Client: The target is a Curtobacterium nucleotidyl transferase of the AbiEii/AbiGii toxin family: MPAPEYVMVAIEQQIADKVAAMMERSHGGDGRSSRAKDLVDLALIAQNLPCDAGLLRDALEVQITTRGLDPFVQVDASDSIQRTFATVAKKAPDLRITWQDAVALTNRMVGPVLTGAIAAGRWDPQWGAWR

The starting design is a 75-residue minibinder: SSIEKEIKRFVEGFLESARININEDELTKKGLSIFLYLYDDDVEKYKLEKVSDDDKKFFKKEMKKALKEFEKKNQ

Predicted complex (target, then binder):
């Protein structure tokens, strides 16, 4: 089978990149505003765009391996993200959500894929659920 | 790798989940604003050119085309 051709904004790859960025050790501080934007982006994606569970798993595995991340089964928001989320989220189109709800929504999307509870399926952003 | 491929992929995914009784202009405006907001990360990260007015016109054309195809499938 041909390998998927890189498309710069393939949604599963964007999700994986933003999740991995949030989970990297952030001792450099350079991505603080960008990390809050990563959670804002994930919430926008989860509310508006479908994605494929298999492709998302593949993308997550690539990002976790490439960045050398410790294994995780859910995404967490750093204190920096928690403090800055509301300010960054004001700039997002049609997004009215707290950082707590953004984390919960993101984990509703990526958690089942990370744990292997979902191996195949399509994310339904209207219902916030896998089908 | 062209922005047109990215627009086509976004439009396809965005409309897959859209409710059909939303006004076409409102749906296009919403889709474009989300696309632009997400694409800005890629512009900064990969040093890409910003979305041009012609790209925005292409987005709107793709939305019309995709909505017409969606209506066809649901007849």
């Amino acid at each position: 089978m041909p390998a998927p051709e890189y498309v710069m904004v393939a949604i599963e790859q964007q999700i994986a990149d933003k999740v991995a960025a949030m989970m990297e050790r952030s001792h450099g501080g350079d991505g603080r505003s960008s990390r809050a934007k990563d959670l804002v982006d994930l919430a926008l994606i989860a509310q508006n765009l479908p994605c494929d569970a298999g492709l998302l798993r593949d993308a997550l595995e690539v990002q976790i391996t490439t960045r050398g991340l410790d294994p995780f089964v859910q995404v967490d928001a750093s204190d920096s993200i928690q403090r800055t989320f509301a300010t960054v989220a004001k700039k997002a189109p049609d997004l009215r959500i707290t950082w707590q709800d953004a984390v919960a929504l993101t984990n509703r999307m990526v958690g089942p894929v990370l744990t292997g509870a979902i191996a195949a399926g399509r994310w339904d952003p209207q219902w916030g659920a896998w089908r | 790798s062209s922005i047109e491929k990215e627009i086509k992929r976004f439009v396809e995914g965005f409309l897959e989940s859209a409710r059909i009784n939303i006004n076409e202009d409102e749906l296009t405006k919403k889709g474009l604003s989300i696309f632009l907001y997400l694409y800005d990360d890629d512009v900064e990260k990969y040093k890409l050119e910003k979305v041009s007015d012609d790209d925005k016109k292409f987005f709107k054309k793709e939305m019309k085309k995709a909505l017409k195809e969606f209506e066809k499938k649901n007849q």

What does the site look like?

Consultant: Every structure and binding effect here is computed, not measured. The binder's first helix rests Phe10 and Phe14 on target Leu49 and pairs Glu16 with target Arg122. On its second helix, Tyr37 nestles among target Lys37, Val40, Leu44, Lys91, Ala92 and Pro93, while Leu38 meets target Asp41 and Ile45. Binder Asp41 forms salt bridges with target Lys18 and Lys37, and binder Lys45 with target Asp17.

Client: Judge the binder candidate Glu16Asp/Arg19Ile: does predicted binding drop?

Consultant: Yes, it drops. The shorter Asp16 keeps the salt bridge to target Arg122 but leaves target Pro50, and binder Phe14 loses target Leu49. Loop position 19 only grazes the target with either side chain, so the contacts don't single out a culprit.

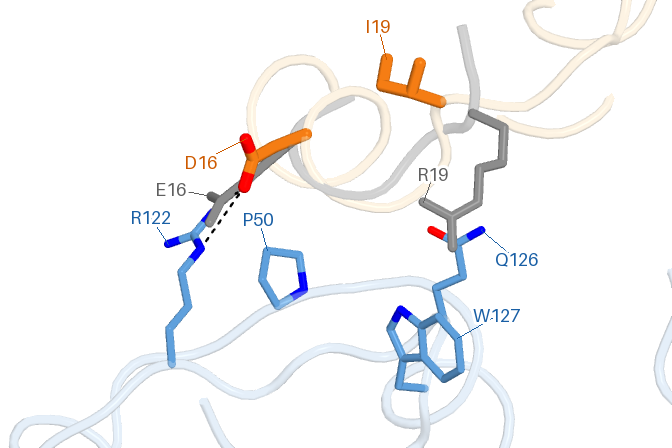
Glu16Asp/Arg19Ile near target Pro50, Arg122, Gln126 and Trp127, with old side chains gray, new ones orange and target residues blue. Dashes in these pictures mark polar contacts in a single prediction; some don't hold up in repeat predictions, and the text doesn't count them.

Client: Does Ser1Ala strengthen binding?

Consultant: No, predicted binding stays about the same. Neither residue makes lasting contact with the target from this tip of the binder.

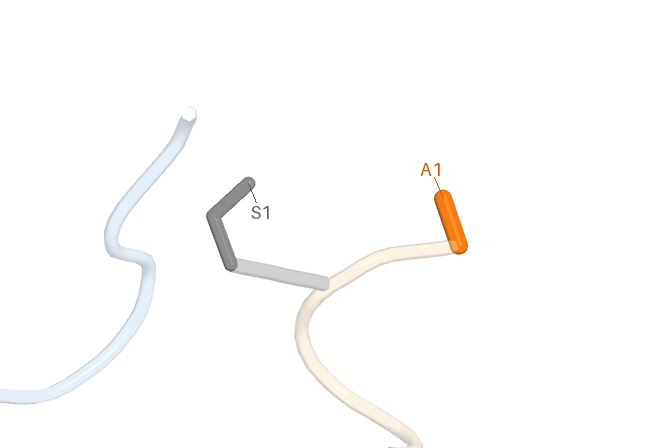
Ser1Ala, with the old binder laid onto the new pose and no target residue close enough to draw.

Client: Relative to the running best, is Phe10Leu tighter or looser?

Consultant: Far looser, as modelled. Leu10 still touches target Leu49, but the binder shifts, separating its Phe14 from that leucine and its Glu16 from target Pro50. Binder Asp41 also loses its bridge to target Lys37. The larger aromatic ring probably sets how the first helix sits.

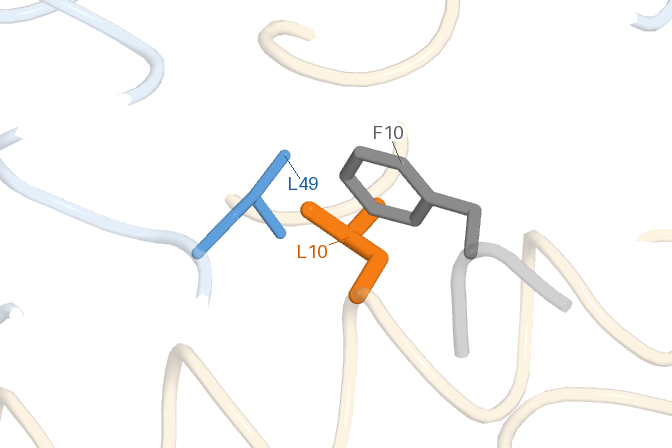
Phe10Leu beside target Leu49.

Client: Does Ser1Thr/Arg9Lys/Phe14Arg/Ile34Met render the binder less effective?

Consultant: Yes, it is predicted to bind far less effectively. Arg14 gives up the ring's contact with target Leu49, and in the shifted pose binder Asp41 loses target Lys18. New contacts don't compensate, among them Thr1 with target Met8, Lys9 with target Glu12, and Met34 with target Leu44 and Leu49. Putting a charge at hydrophobic position 14 is a plausible cause, though it isn't isolated.

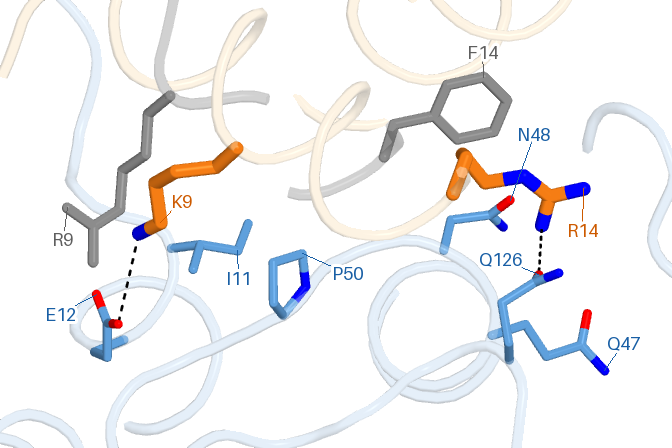
Arg9Lys and Phe14Arg near target Glu12, Gln47, Asn48, Pro50 and Gln126, with the old binder laid onto the new pose.

Client: Rate Arg9Lys alone: helps, hurts, or neutral?

Consultant: Neutral, by prediction. Both side chains are positive, and both merely skim the target around Ala10. That makes this mutation an unlikely explanation for the previous loss.

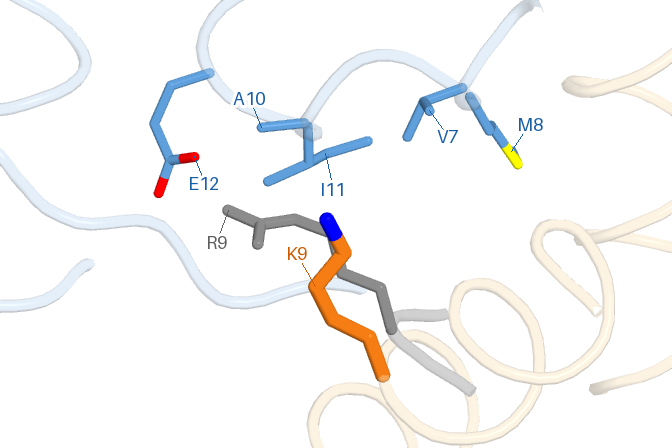
Arg9Lys near target Val7, Met8, Ala10, Ile11 and Glu12.

Client: Judge Leu38Trp/Asp41Ser: does binding drop?

Consultant: Yes, predicted binding drops steeply, and the binder has no reliable placement. Tryptophan may be too bulky for the leucine's spot against target Asp41 and Ile45, while serine lacks the charge to pair with target Lys18 and Lys37. Either could be responsible.

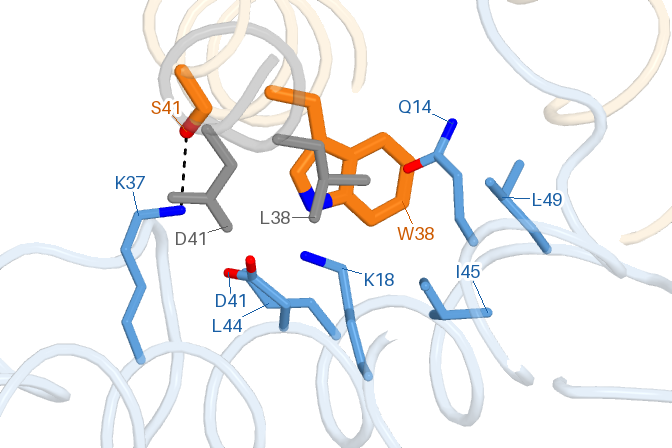
Leu38Trp/Asp41Ser among target Lys18, Lys37, Asp41, Leu44 and Ile45.

Client: Does Phe14His/Glu16Leu strengthen binding?

Consultant: No, computed binding gets much weaker, with a pose too uncertain to read. Histidine offers target Leu49 a more polar ring, and leucine cannot form a salt bridge with target Arg122. Both are possible costs.

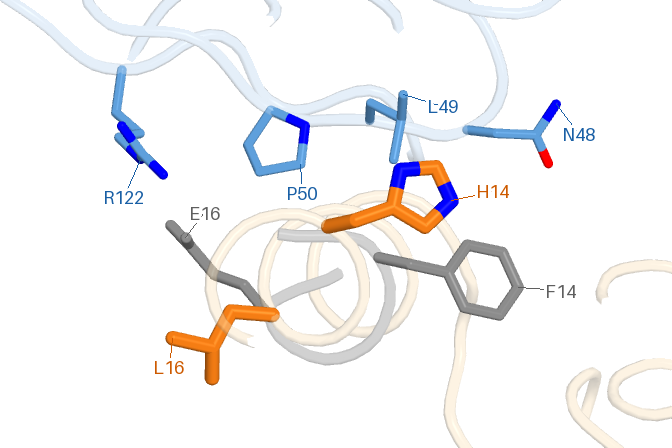
Phe14His/Glu16Leu laid onto the earlier pose, near target Asn48, Leu49, Pro50 and Arg122.

Client: Is Glu16Asp/Arg19Ser tighter or looser than the running best?

Consultant: Neither; predicted affinity roughly matches. Asp16 again keeps target Arg122 and loses target Pro50, while Ser19 brushes target Gln126. Only position 19 differs from the first candidate, which points to isoleucine as the trouble there, although the contacts don't show why.

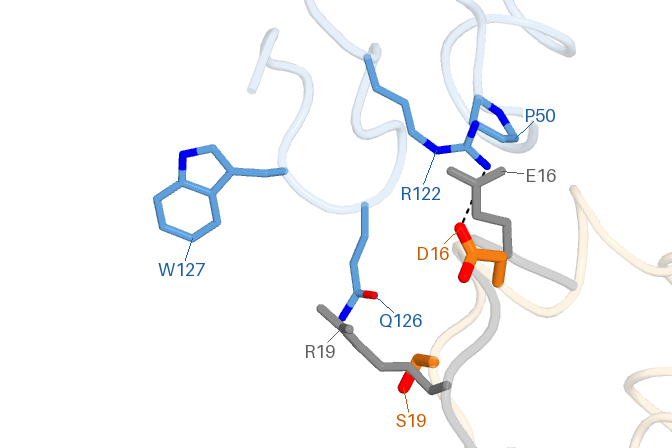
Glu16Asp/Arg19Ser near target Pro50, Arg122, Gln126 and Trp127.

Client: Does Glu6Gln make the binder less effective?

Consultant: No, it is predicted to bind more effectively, and becomes the running best. Glu6, on the first helix, lies against target Met8, whereas Gln6 only skims target Met8 and Val9. Added contact therefore doesn't explain the gain. A neutral amide may suit this nonpolar stretch better than a charge.

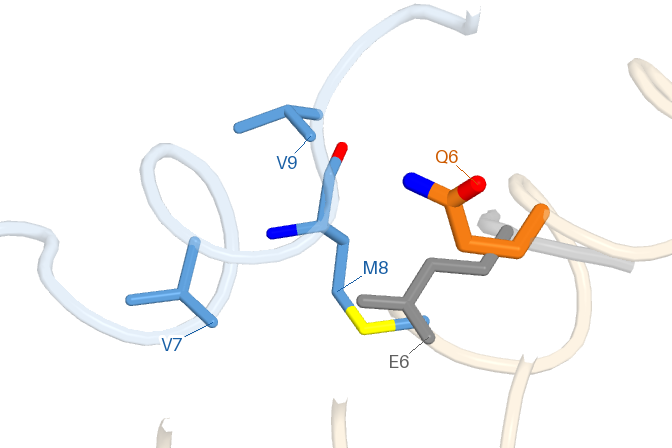
Glu6Gln beside target Val7, Met8 and Val9.

Client: With Gln6 carried forward, does Glu16Ser help, hurt, or come out neutral?

Consultant: Neutral, as computed. Serine replaces the salt bridge to target Arg122 with a hydrogen bond and lets go of target Pro50. Position 16 apparently doesn't need a charge, though the running best keeps Glu16.

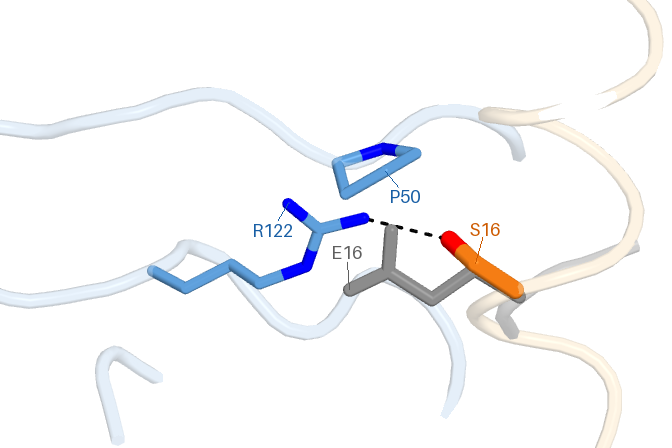
Glu16Ser beside target Pro50 and Arg122.

Client: Judge Lys30Asp: does binding drop?

Consultant: Yes, predicted binding drops sharply, leaving no dependable pose. Lys30, on the second helix, only lightly touches target Asn48 and Asp94, so its contacts hardly account for that. An aspartate may repel target Asp94 where lysine offers attraction.

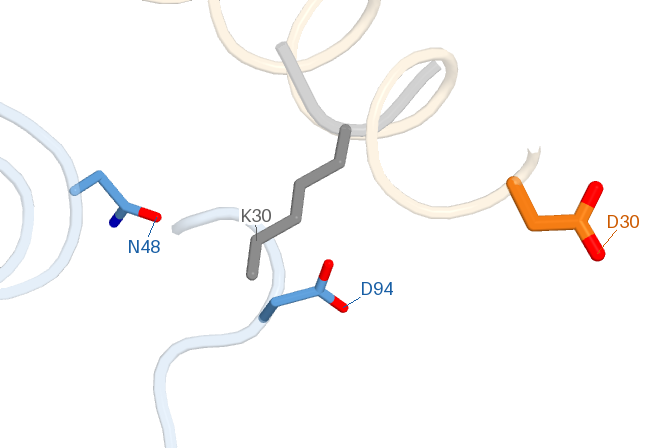
Lys30Asp laid onto the earlier pose, near target Asn48 and Asp94.

Client: Does Lys5Met/Gly13Leu strengthen binding?

Consultant: Yes, it strengthens predicted binding, and both mutations join the running best. Gly13 scarcely reaches the target, but Leu13 settles against target Ile11 and Pro50. Binder Tyr37 also gains a backbone hydrogen bond with target Lys37. Position 5 stays peripheral, trading a glancing contact with target Glu5 for one with target Val9. Leucine plausibly fills a hydrophobic gap and steadies the first helix, but its share isn't isolated.

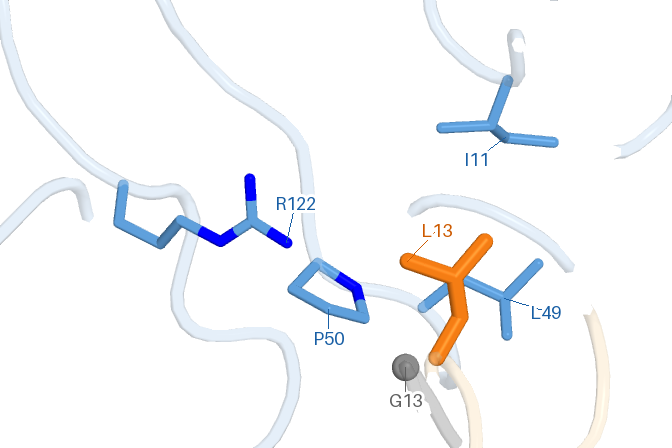
Gly13Leu among target Ile11, Leu49, Pro50 and Arg122.

Client: Against that running best, is Gln6Leu/Ser17Thr/Phe35Ile/Tyr39Leu tighter or looser?

Consultant: Much looser in the prediction, with a different pose. In the running best, Gln6 now hydrogen bonds to the backbone of target Met8. Leucine's side chain cannot, and it ends up on target Ala3. Thr17 loses the serine's contacts with target Pro125 and Gln126, position 35 moves from target Met8 to target Leu49, and position 39 loses its faint touch on target Met8. The blame can't be divided.

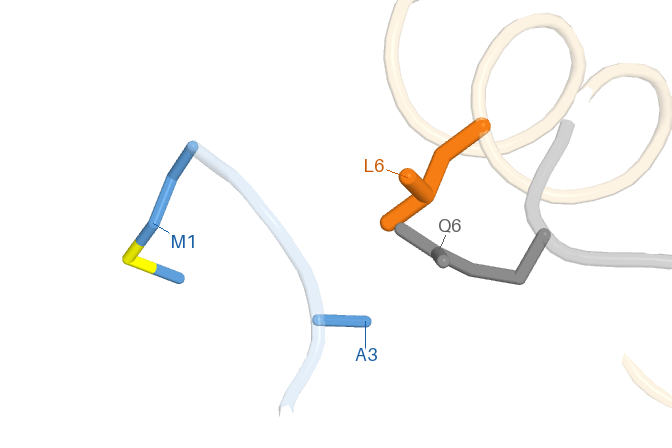
Gln6Leu near target Met1 and Ala3, with the old binder laid onto the new pose.

Client: Does Leu13Asn/Phe14Asn/Asp41Glu/Leu48Val render the binder less effective?

Consultant: Yes, expected binding is far poorer, and no trustworthy pose emerges. The asparagines put polar groups where the binder covers target Ile11, Leu49 and Pro50, which seems costly. But Glu41 also lengthens an acid already near target Asp38 and Asp41, and Val48 shortens a loop side chain near target Tyr6.

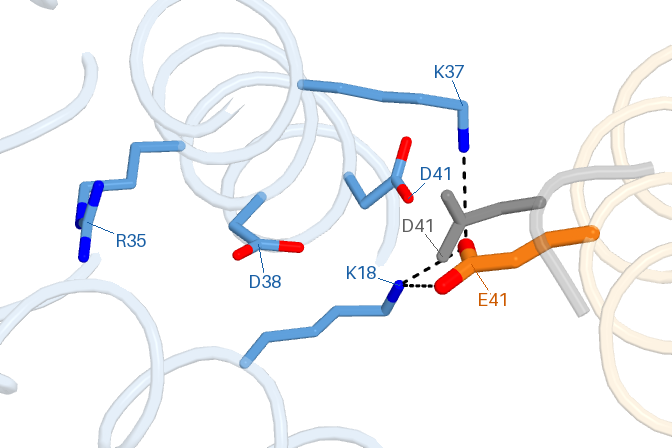
Asp41Glu among target Lys18, Arg35, Lys37, Asp38 and Asp41.

Client: Rate Arg9Lys/Glu16Pro: helps, hurts, or neutral?

Consultant: It hurts predicted binding. Position 9 swaps target Val9 for target Met8, while Pro16 loses both target Pro50 and Arg122. Since Arg9Lys alone is neutral in the starting design, proline is the likelier cause. Unlike aspartate or serine, it offers the arginine no polar side chain, and it can distort a helix.

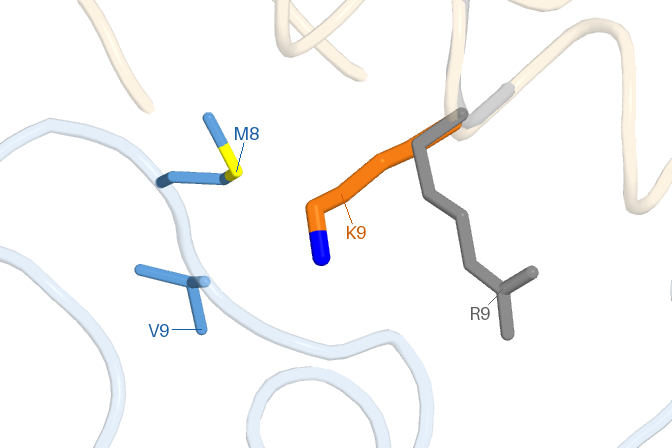
Arg9Lys beside target Met8 and Val9.

Client: Judge Ser17Gly/Arg19Pro/Ser33Ala/Tyr37Phe: does binding drop?

Consultant: No, predicted binding climbs, and all four are carried forward. Contacts change little. Gly17 loses target Pro125 but keeps the backbone hydrogen bond to target Gln126, which Pro19 touches as the arginine does. Ala33 stays on target Pro93, Phe37 keeps the tyrosine's neighbours, and binder Leu13 gains target Leu49. Shedding hydroxyls at 33 and 37 may suit their largely nonpolar surroundings, while glycine and proline may favor the turn out of the first helix. No single mutation can take the credit.

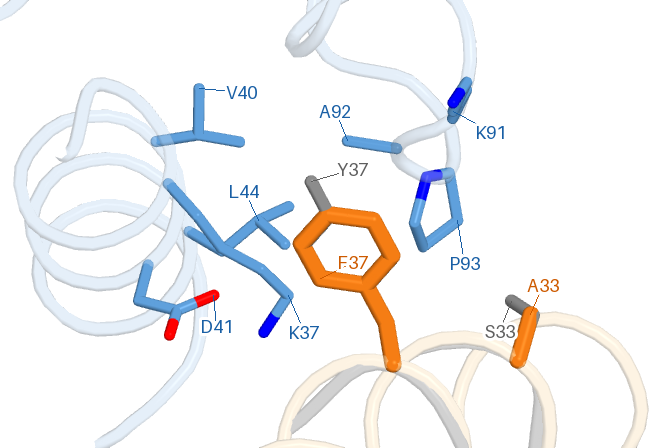
Tyr37Phe and Ser33Ala among target Lys37, Val40, Leu44, Lys91, Ala92 and Pro93.

Client: Does Phe14His/Lys30Thr/Ile34Leu/Asp41Phe strengthen binding?

Consultant: No, modelled binding gets far weaker, and the binder can't be placed with confidence. The mutations alter the residues facing target Leu49, Asn48 and Pro93, including Lys30, which now hydrogen bonds to target Asn48. Phe41 also puts a hydrophobic ring among charges and removes the acid paired with target Lys18. Any of these could matter.

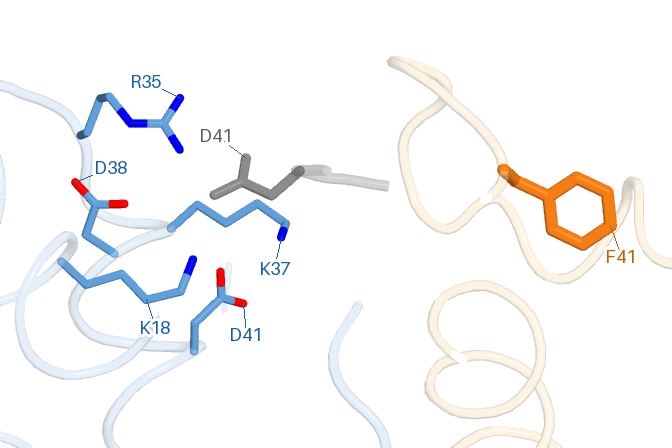
Asp41Phe laid onto the earlier pose, among target Lys18, Arg35, Lys37, Asp38 and Asp41.

Client: Which design comes out best overall?

Consultant: The one carrying Lys5Met/Glu6Gln/Gly13Leu/Ser17Gly/Arg19Pro/Ser33Ala/Tyr37Phe. It is predicted to bind far better than the start, with a confidently modelled interface. Its sequence is: SSIEMQIKRFVELFLEGAPININEDELTKKGLAIFLFLYDDDVEKYKLEKVSDDDKKFFKKEMKKALKEFEKKNQ

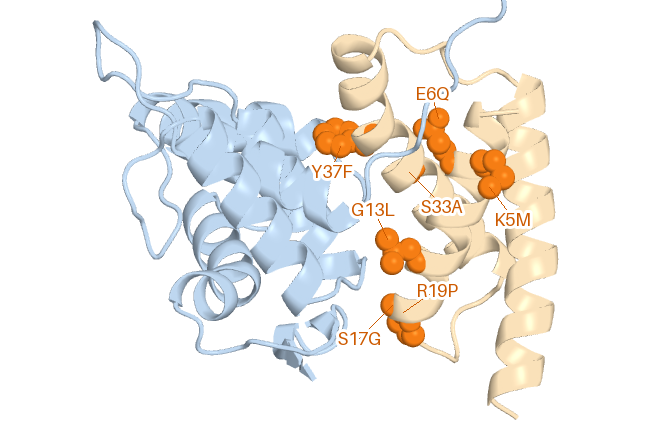
The whole final complex, with the target pale blue, the binder pale orange and side chains that differ from the start as orange spheres.

Client: So what does this target want from a binder?

Consultant: The predictions favor a hydrophobic face on each helix. On the first, Phe10, Leu13 and Phe14 together cover target Ile11, Leu49 and Pro50. On the second, Phe37 sits between target Val40, Leu44 and Pro93, supported by small Ala33 and aliphatic Ile34 and Leu38.

Around that core they favor polar partners: neutral Gln6 by target Met8, Lys30 near target Asn48 and Asp94, Asp41 against target Lys18, and Lys45 against target Asp17. Position 16 can meet target Arg122 with an acid or a serine, and positions 1 and 9 tolerate conservative swaps.

The clearest things to avoid are shrinking binder Phe10 to leucine and putting aspartate at 30. On the less direct evidence of combined mutations, the predictions also disfavor polar residues at 13 and 14, proline at 16, isoleucine at 19, tryptophan at 38, and replacing the binder's Asp41.